The binder covers a surface of a Sphingomonas arylesterase that is built mostly from loops, with a few helical residues. Exposed phenylalanine, leucine and valine side chains lie there among charged groups, including three arginines.

Target sequence: MTVATPLILAFGDSLVAGYGLAPTDSFPTQLERRLRSEYPQAQVLNAGVSGNTTADALGRLPRVLSALPARPDLAVVQIGANDVLRGIAPDRTRANLDAMLTEFARCGIPVLLATLEPPAFLRARTSAYLGIHAEVAARHGAAIASFFPAGVLGRADMALFDRVHPNARAIAAVVTHMLPAIEQALRQRSGGAMAA

Starting design, an 89-residue minibinder: GKEKVKELLFKTFKQGDKATATGKKEDIKKLLAIAKEFYDEVVRLNPSFEDAKKEFESIAKDMLAGTSEITLKELVFIVGLDYALFMQQ

This is the structural model for those sequences.
Amino acid sequence: MTVATPLILAFGDSLVAGYGLAPTDSFPTQLERRLRSEYPQAQVLNAGVSGNTTADALGRLPRVLSALPARPDLAVVQIGANDVLRGIAPDRTRANLDAMLTEFARCGIPVLLATLEPPAFLRARTSAYLGIHAEVAARHGAAIASFFPAGVLGRADMALFDRVHPNARAIAAVVTHMLPAIEQALRQRSGGAMAA
Amino acid sequence: GKEKVKELLFKTFKQGDKATATGKKEDIKKLLAIAKEFYDEVVRLNPSFEDAKKEFESIAKDMLAGTSEITLKELVFIVGLDYALFMQQ
Repeated sequence: MTVATPLILAFGDSLVAGYGLAPTDSFPTQLERRLRSEYPQAQVLNAGVSGNTTADALGRLPRVLSALPARPDLAVVQIGANDVLRGIAPDRTRANLDAMLTEFARCGIPVLLATLEPPAFLRARTSAYLGIHAEVAARHGAAIASFFPAGVLGRADMALFDRVHPNARAIAAVVTHMLPAIEQALRQRSGGAMAA
Repeated sequence: GKEKVKELLFKTFKQGDKATATGKKEDIKKLLAIAKEFYDEVVRLNPSFEDAKKEFESIAKDMLAGTSEITLKELVFIVGLDYALFMQQ
């Protein structure tokens, strides 16, 4: 049983918000377009804020939820990179992610937690955070998938002028990469209800 | 201010491309000098970037010694990452 008109909340930082992109090129807008080939009434709400840490995102989550037009069928959550880059204590990142997923669960919103697989040359900054997203997702029964396909992160031709943030072409590759996991998460919501 | 940081970023990109293409020690030294100016200015404007500057200094030391596991392109990416983080503060 499939959701006839999926409503998806895309929640996170600059990678969700579409930093440096035209609004039509952002991850939520490109995902919505792709979903509409199968679900003509699909909506993907953009709740990204550039620069957000997990603490920032957690702090605004109640307002985001209260402003929703209806309960989302799925929240795609991409957050935590700014914690790593700013050196936020890993235990604080873990606690904030746990609190976010607790709140989504209280509201009956299934979560797909998107992760970044850092390249090896960033290990000095990233090693203390390895496994946090997977651990929290497992604790909450949330789906998990990488945000970037292999070969996108770190390529200048897949980035804006800063050589870091994805350009429109890179976001298209992200949507293609994530779509199977998103569709699976939508089916599991329906399938779980029918399993009895 | 922020204009100088952006100017230094673009100088880092330009010199990084040149140093990658030539492989010459002199071009690498110029890249590292520009990147040092970048981190000095970023830290002057926001001292919380001191750890990023220290990481750069460690990479630069290894590059000059010929023992770096970080390539020139990867260093340039790290500088861009710190620029993006700095501008979103």

All structures here are computed, and each outcome is inferred from a model's assessment of the interface rather than measured. Each variant is made from the working design, the best so far, and compared with it. Replacements are always in the binder and carry forward only where stated.

## Variant 1

Problem: What follows from combining F10L in helix 1 with V76I in helix 4?

Solution: The pair is predicted to be advantageous and joins the working design. Binder F10 rests against target F161, which the smaller leucine only grazes. Position 76 brushes target R163 with either side chain. These contacts do not explain the gain, and neither replacement can be credited alone.

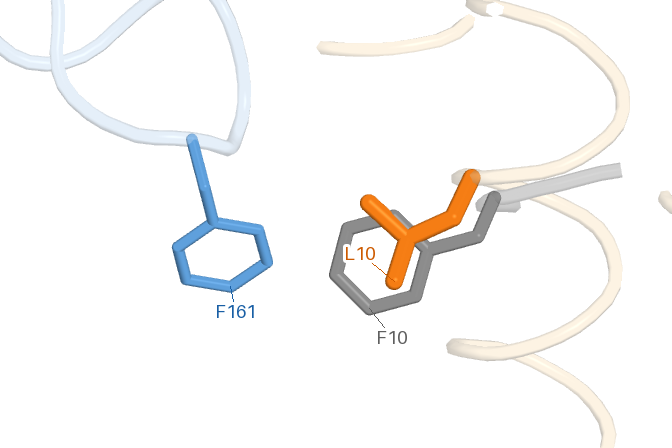
F10L beside target F161, with the old side chain gray, the new one orange and the target blue. Each close-up shows one of several predicted models, with close polar atoms joined by dashes; some don't hold up in repeat predictions, and the text doesn't count them.

## Variant 2

Problem: How does the charge reversal E74R in helix 4 fare?

Solution: It is expected to reduce affinity sharply. Both side chains lie against target F121, so no lost contact accounts for this. Arginine's positive charge may be unwelcome near a surface that already carries several arginines.

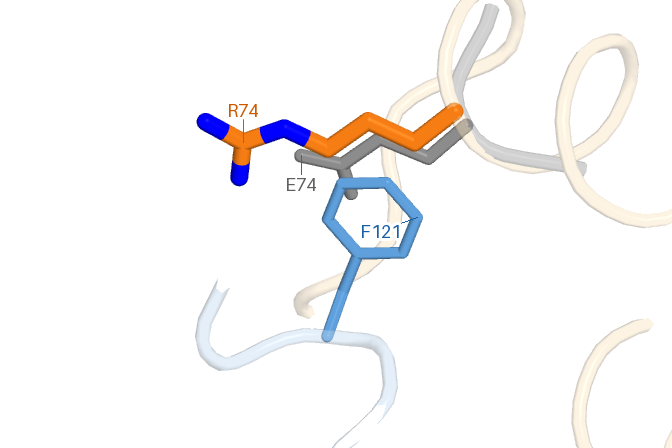
E74R beside target F121.

## Variant 3

Problem: F77Y adds a hydroxyl to a ring in helix 4. What is the effect?

Solution: The replacement is predicted to be tolerated, without gain. Tyrosine keeps phenylalanine's contacts with target F121, G154 and V164 but loses L153. The shared aromatic ring probably supplies most of the useful packing.

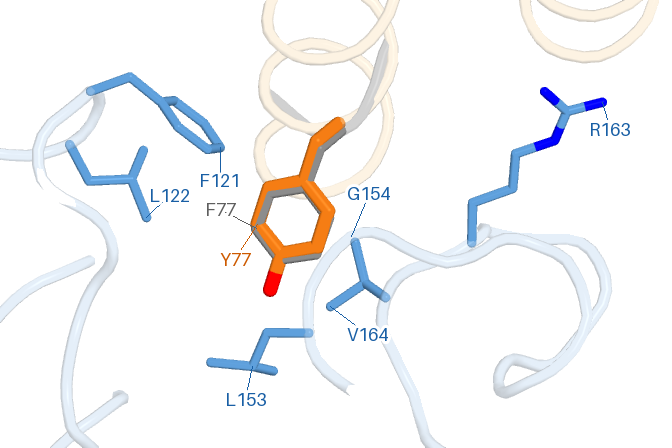
F77Y among target F121, L153, G154 and V164.

## Variant 4

Problem: What happens with A52V in helix 3 and I76P in helix 4?

Solution: Together they are predicted to be damaging. Position 52 loses its faint contact with target R125, while position 76 still skims target R163. Proline lacks a backbone amide hydrogen and may disturb helix 4, though its effect is not isolated.

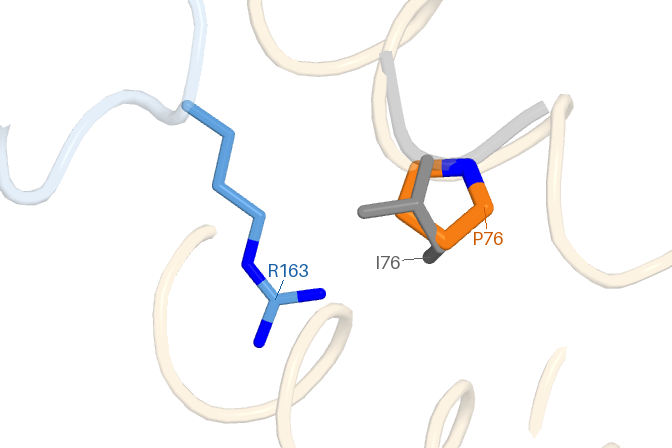
I76P near target R163.

## Variant 5

Problem: How do I78Y and Q88N, both in helix 4, affect the design?

Solution: Lower affinity is expected. Binder I78 contacts target F121; tyrosine adds a hydrogen bond to that residue's backbone and reaches target L122 and R125. Position 88 exchanges packing against target G51 for a backbone hydrogen bond with target R86. The added contacts leave the loss unexplained.

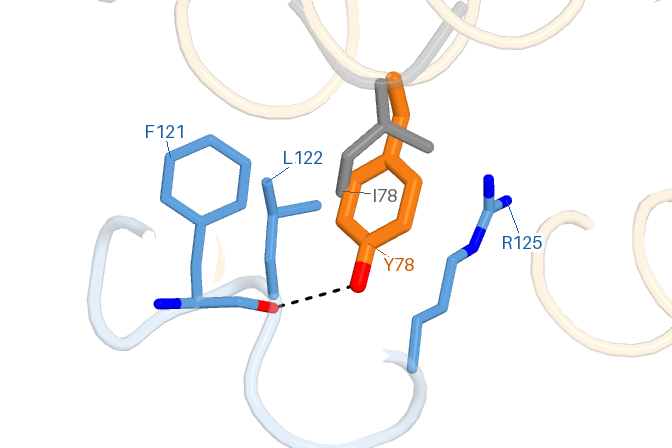
I78Y with target F121, L122 and R125.

## Variant 6

Problem: What comes of pairing F13L in helix 1 with Q89H at the chain's end?

Solution: This variant is expected to reduce affinity. Binder F13 lies across target D162 and R163, whereas leucine reaches only R163. Position 89 stays marginal to target R86. Reduced coverage by position 13 is a plausible cause, but Q89H may contribute.

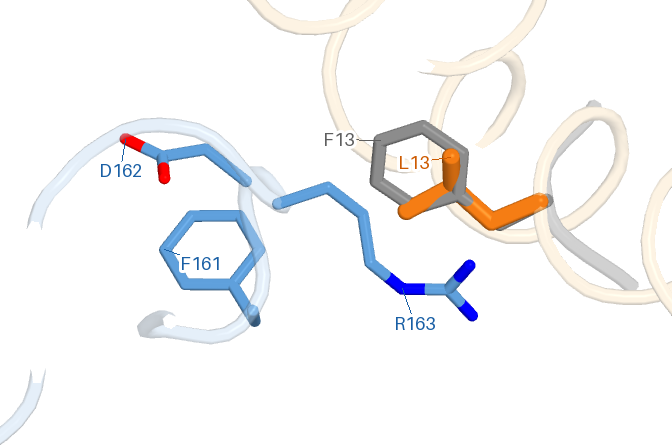
F13L beside target F161, D162 and R163.

## Variant 7

Problem: A84V enlarges a small side chain in helix 4. What results?

Solution: It is expected to enhance affinity and is carried forward. Alanine scarcely reaches target D162 and H165, while valine sits against both and against target V164. Its two extra methyl groups appear to fill unused space.

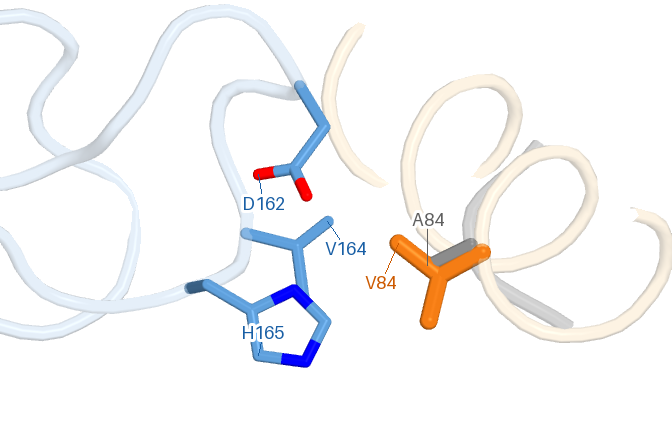
A84V with target D162, V164 and H165.

## Variant 8

Problem: How does the design respond to F77M and L81D in helix 4?

Solution: The combination is predicted to be severely damaging. Both positions lose target L122 and V164, leaving methionine against target F121 and G154, and aspartate against target L85. Binder Y83 also loses target D162. Removing a ring and placing a charge among hydrophobic residues could each be costly.

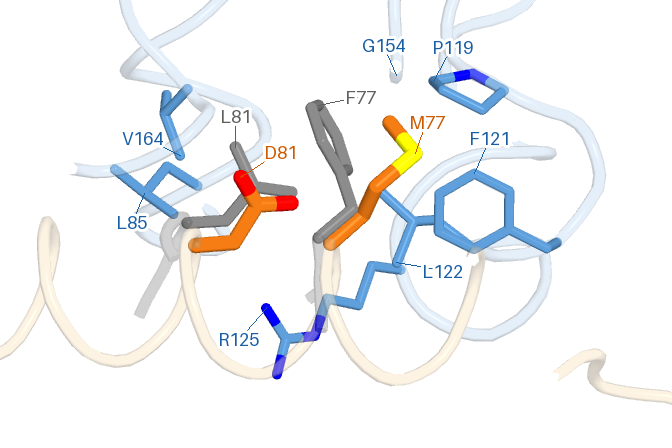
F77M and L81D among target L85, F121, L122, G154 and V164.

## Variant 9

Problem: What does F13I do in helix 1?

Solution: Little change in affinity is expected. Isoleucine preserves the contacts with target D162 and R163, suggesting that a ring is dispensable here. Binder L9, L10 and I76 gain contacts with target D162, F161 and R163, respectively, without net benefit.

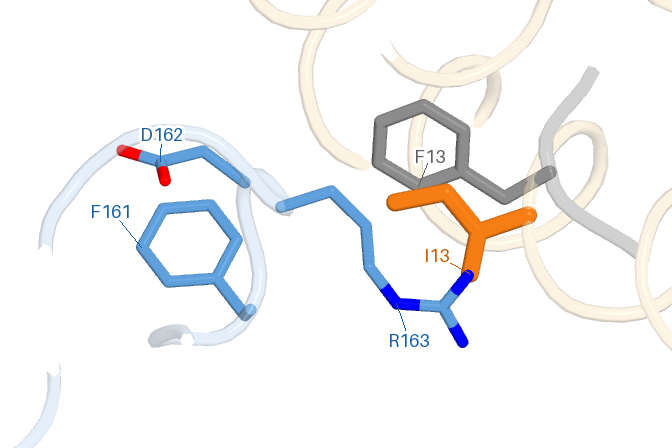
F13I beside target F161, D162 and R163.

## Variant 10

Problem: L85H puts a polar ring in helix 4. How does it compare?

Solution: Histidine is predicted to be advantageous and enters the working design. It retains leucine's packing against target L85 and R86 and adds a hydrogen bond to the backbone of target L85. That bond is the likely source of the gain.

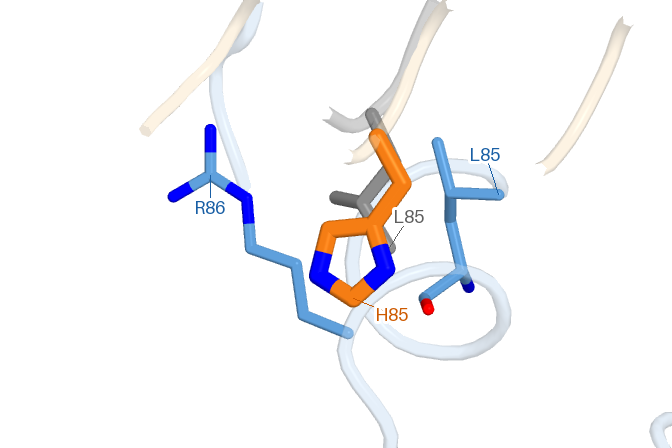
Binder L85H against target L85 and R86.

## Variant 11

Problem: What is the outcome of I70M in a loop with L81F in helix 4?

Solution: The pair is predicted to be damaging. Position 70 still only brushes target F121. Position 81 keeps target L85 but trades L122 and V164 for R125, and binder Q88 loses its hydrogen bond to target R86. The ring may fit poorly where leucine nestles, although I70M is not tested separately.

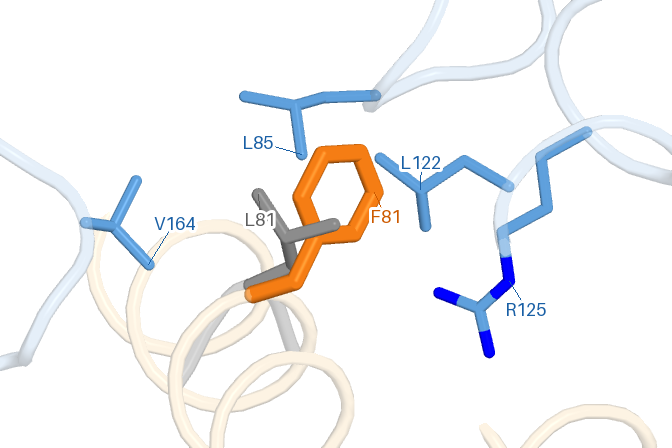
L81F among target L85, L122, R125 and V164.

## Variant 12

Problem: D82E lengthens an acidic side chain in helix 4. What follows?

Solution: It is predicted to be tolerated, with no advantage. Either acid forms a salt bridge with target R125, whose flexibility may accommodate both lengths. Binder L81 loses contact with target L85 at no evident cost.

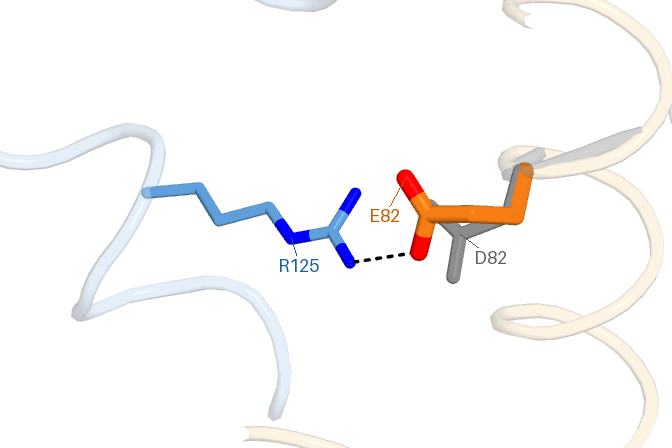
D82E beside target R125.

## Variant 13

Problem: How do G80A and H85N in helix 4 fare together?

Solution: Predicted affinity stays about level. Like glycine, alanine just grazes target D162 and V164, and it also brushes R163. Asparagine keeps the packing and backbone hydrogen bond with target L85 but loses R86. Binder L9 also loses target F161, and binder Q88 its bond to target R86.

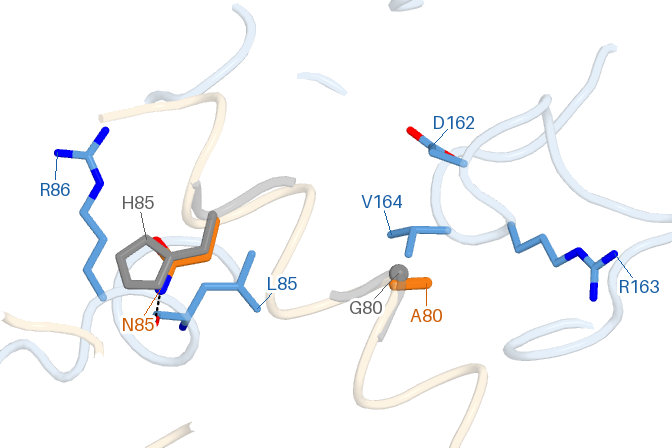
G80A and H85N with target L85, R86, D162, R163 and V164.

## Variant 14

Problem: What happens when E74M removes a charge from helix 4?

Solution: The replacement is predicted to be neutral. Methionine lies against target F121 as glutamate does, and binder I76 gains contact with target R163. The negative charge seems unnecessary, so E74R probably suffers from arginine's own charge or size.

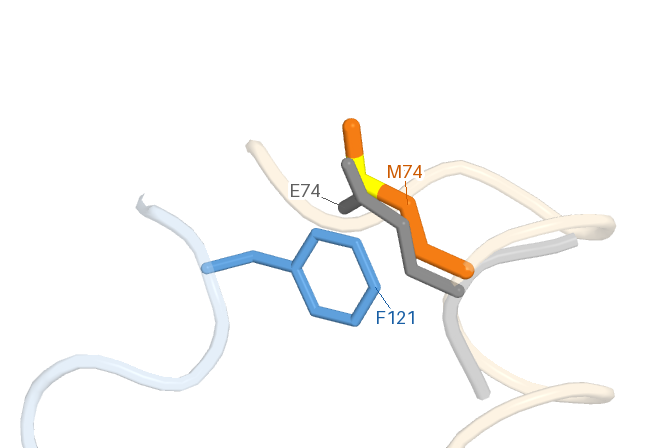
E74M beside target F121.

## Variant 15

Problem: F13W brings a larger ring to helix 1. What is the effect?

Solution: Tryptophan is expected to reduce affinity. It keeps the packing against target D162 and R163 and adds a hydrogen bond to the backbone of target F161. The contacts do not explain the decline, though the extra bulk may strain the fit.

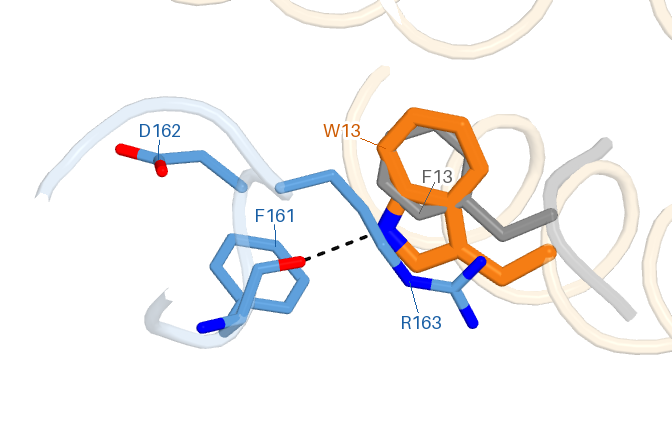
F13W beside target F161, D162 and R163.

## Variant 16

Problem: What results from I70V in a loop with G80R in helix 4?

Solution: This variant is predicted to be highly damaging. Beforehand, binder I70 lightly touches target F121, and binder G80 skims target D162 and V164. Afterward, the binder cannot be placed reliably, so its contacts are unknown. Arginine may be too large for glycine's space, but the two replacements are not separated.

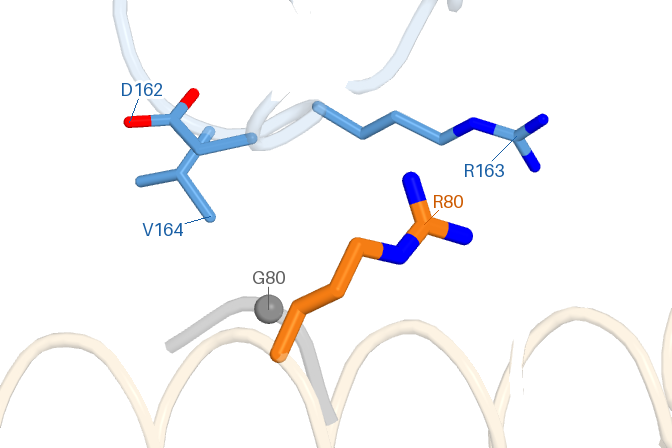
G80R with target D162, R163 and V164.

## Variant 17

Problem: How do D51E in helix 3 and E74D in helix 4 change matters?

Solution: Together they are predicted to be tolerated, without improvement. Neither acid at position 51 holds a lasting contact with the target, and the shorter acid at position 74 still meets target F121.

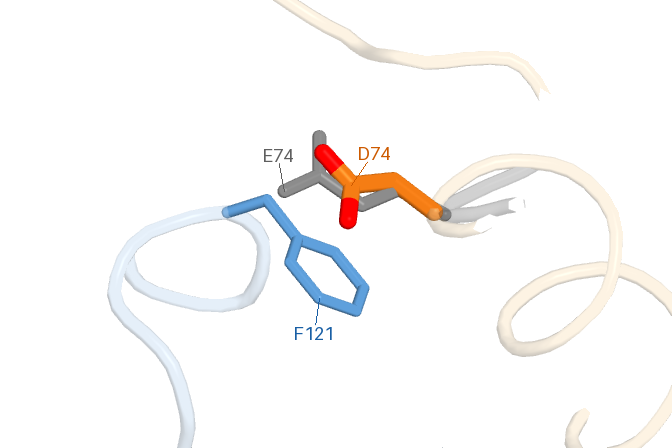
E74D beside target F121.

## Variant 18

Problem: What does H85N in helix 4 do alone?

Solution: Affinity is expected to remain much the same. Asparagine gives up target R86 but still packs against target L85 and bonds to its backbone. This supports the inference that the hydrogen bond matters more than histidine's ring.

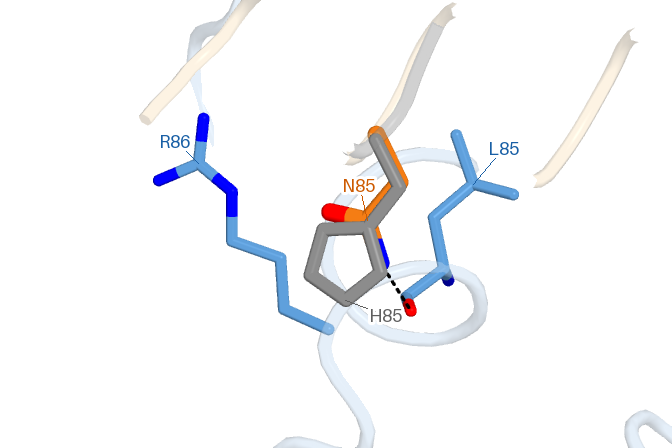
Binder H85N with target L85 and R86.

## The resulting design

The best design overall carries F10L, V76I, A84V and L85H. It ranks far above the start, and its interface is predicted with confidence.

Final sequence: GKEKVKELLLKTFKQGDKATATGKKEDIKKLLAIAKEFYDEVVRLNPSFEDAKKEFESIAKDMLAGTSEITLKELIFIVGLDYVHFMQQ

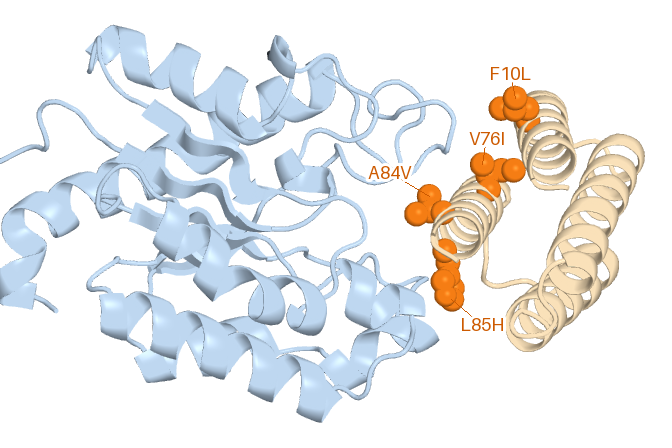
The final complex, with the target pale blue, the binder pale orange and side chains that differ from the start as orange spheres.

The predictions favor a hydrophobic center on binder helix 4. An aromatic ring at 77 and leucine at 81 together cover target L85, F121, L122 and V164, with isoleucine at 78 also against F121. Valine at 84 fits against target D162, V164 and H165. At binder position 85, histidine or asparagine can donate a hydrogen bond to the backbone of target L85.

Around this center, the models favor phenylalanine or isoleucine at binder position 13, spanning target D162 and R163, and accept either acid at 82, opposite target R125. Binder D17 and E55 form salt bridges with target R163 and R125, respectively, though neither is varied. Binder K6, L9, L10 and Y83 surround target F161.

The predictions argue against arginine at binder position 74 and tryptophan at 13. On the less certain evidence of paired replacements, they also disfavor proline at 76, tyrosine at 78, arginine at 80, and aspartate or phenylalanine at 81.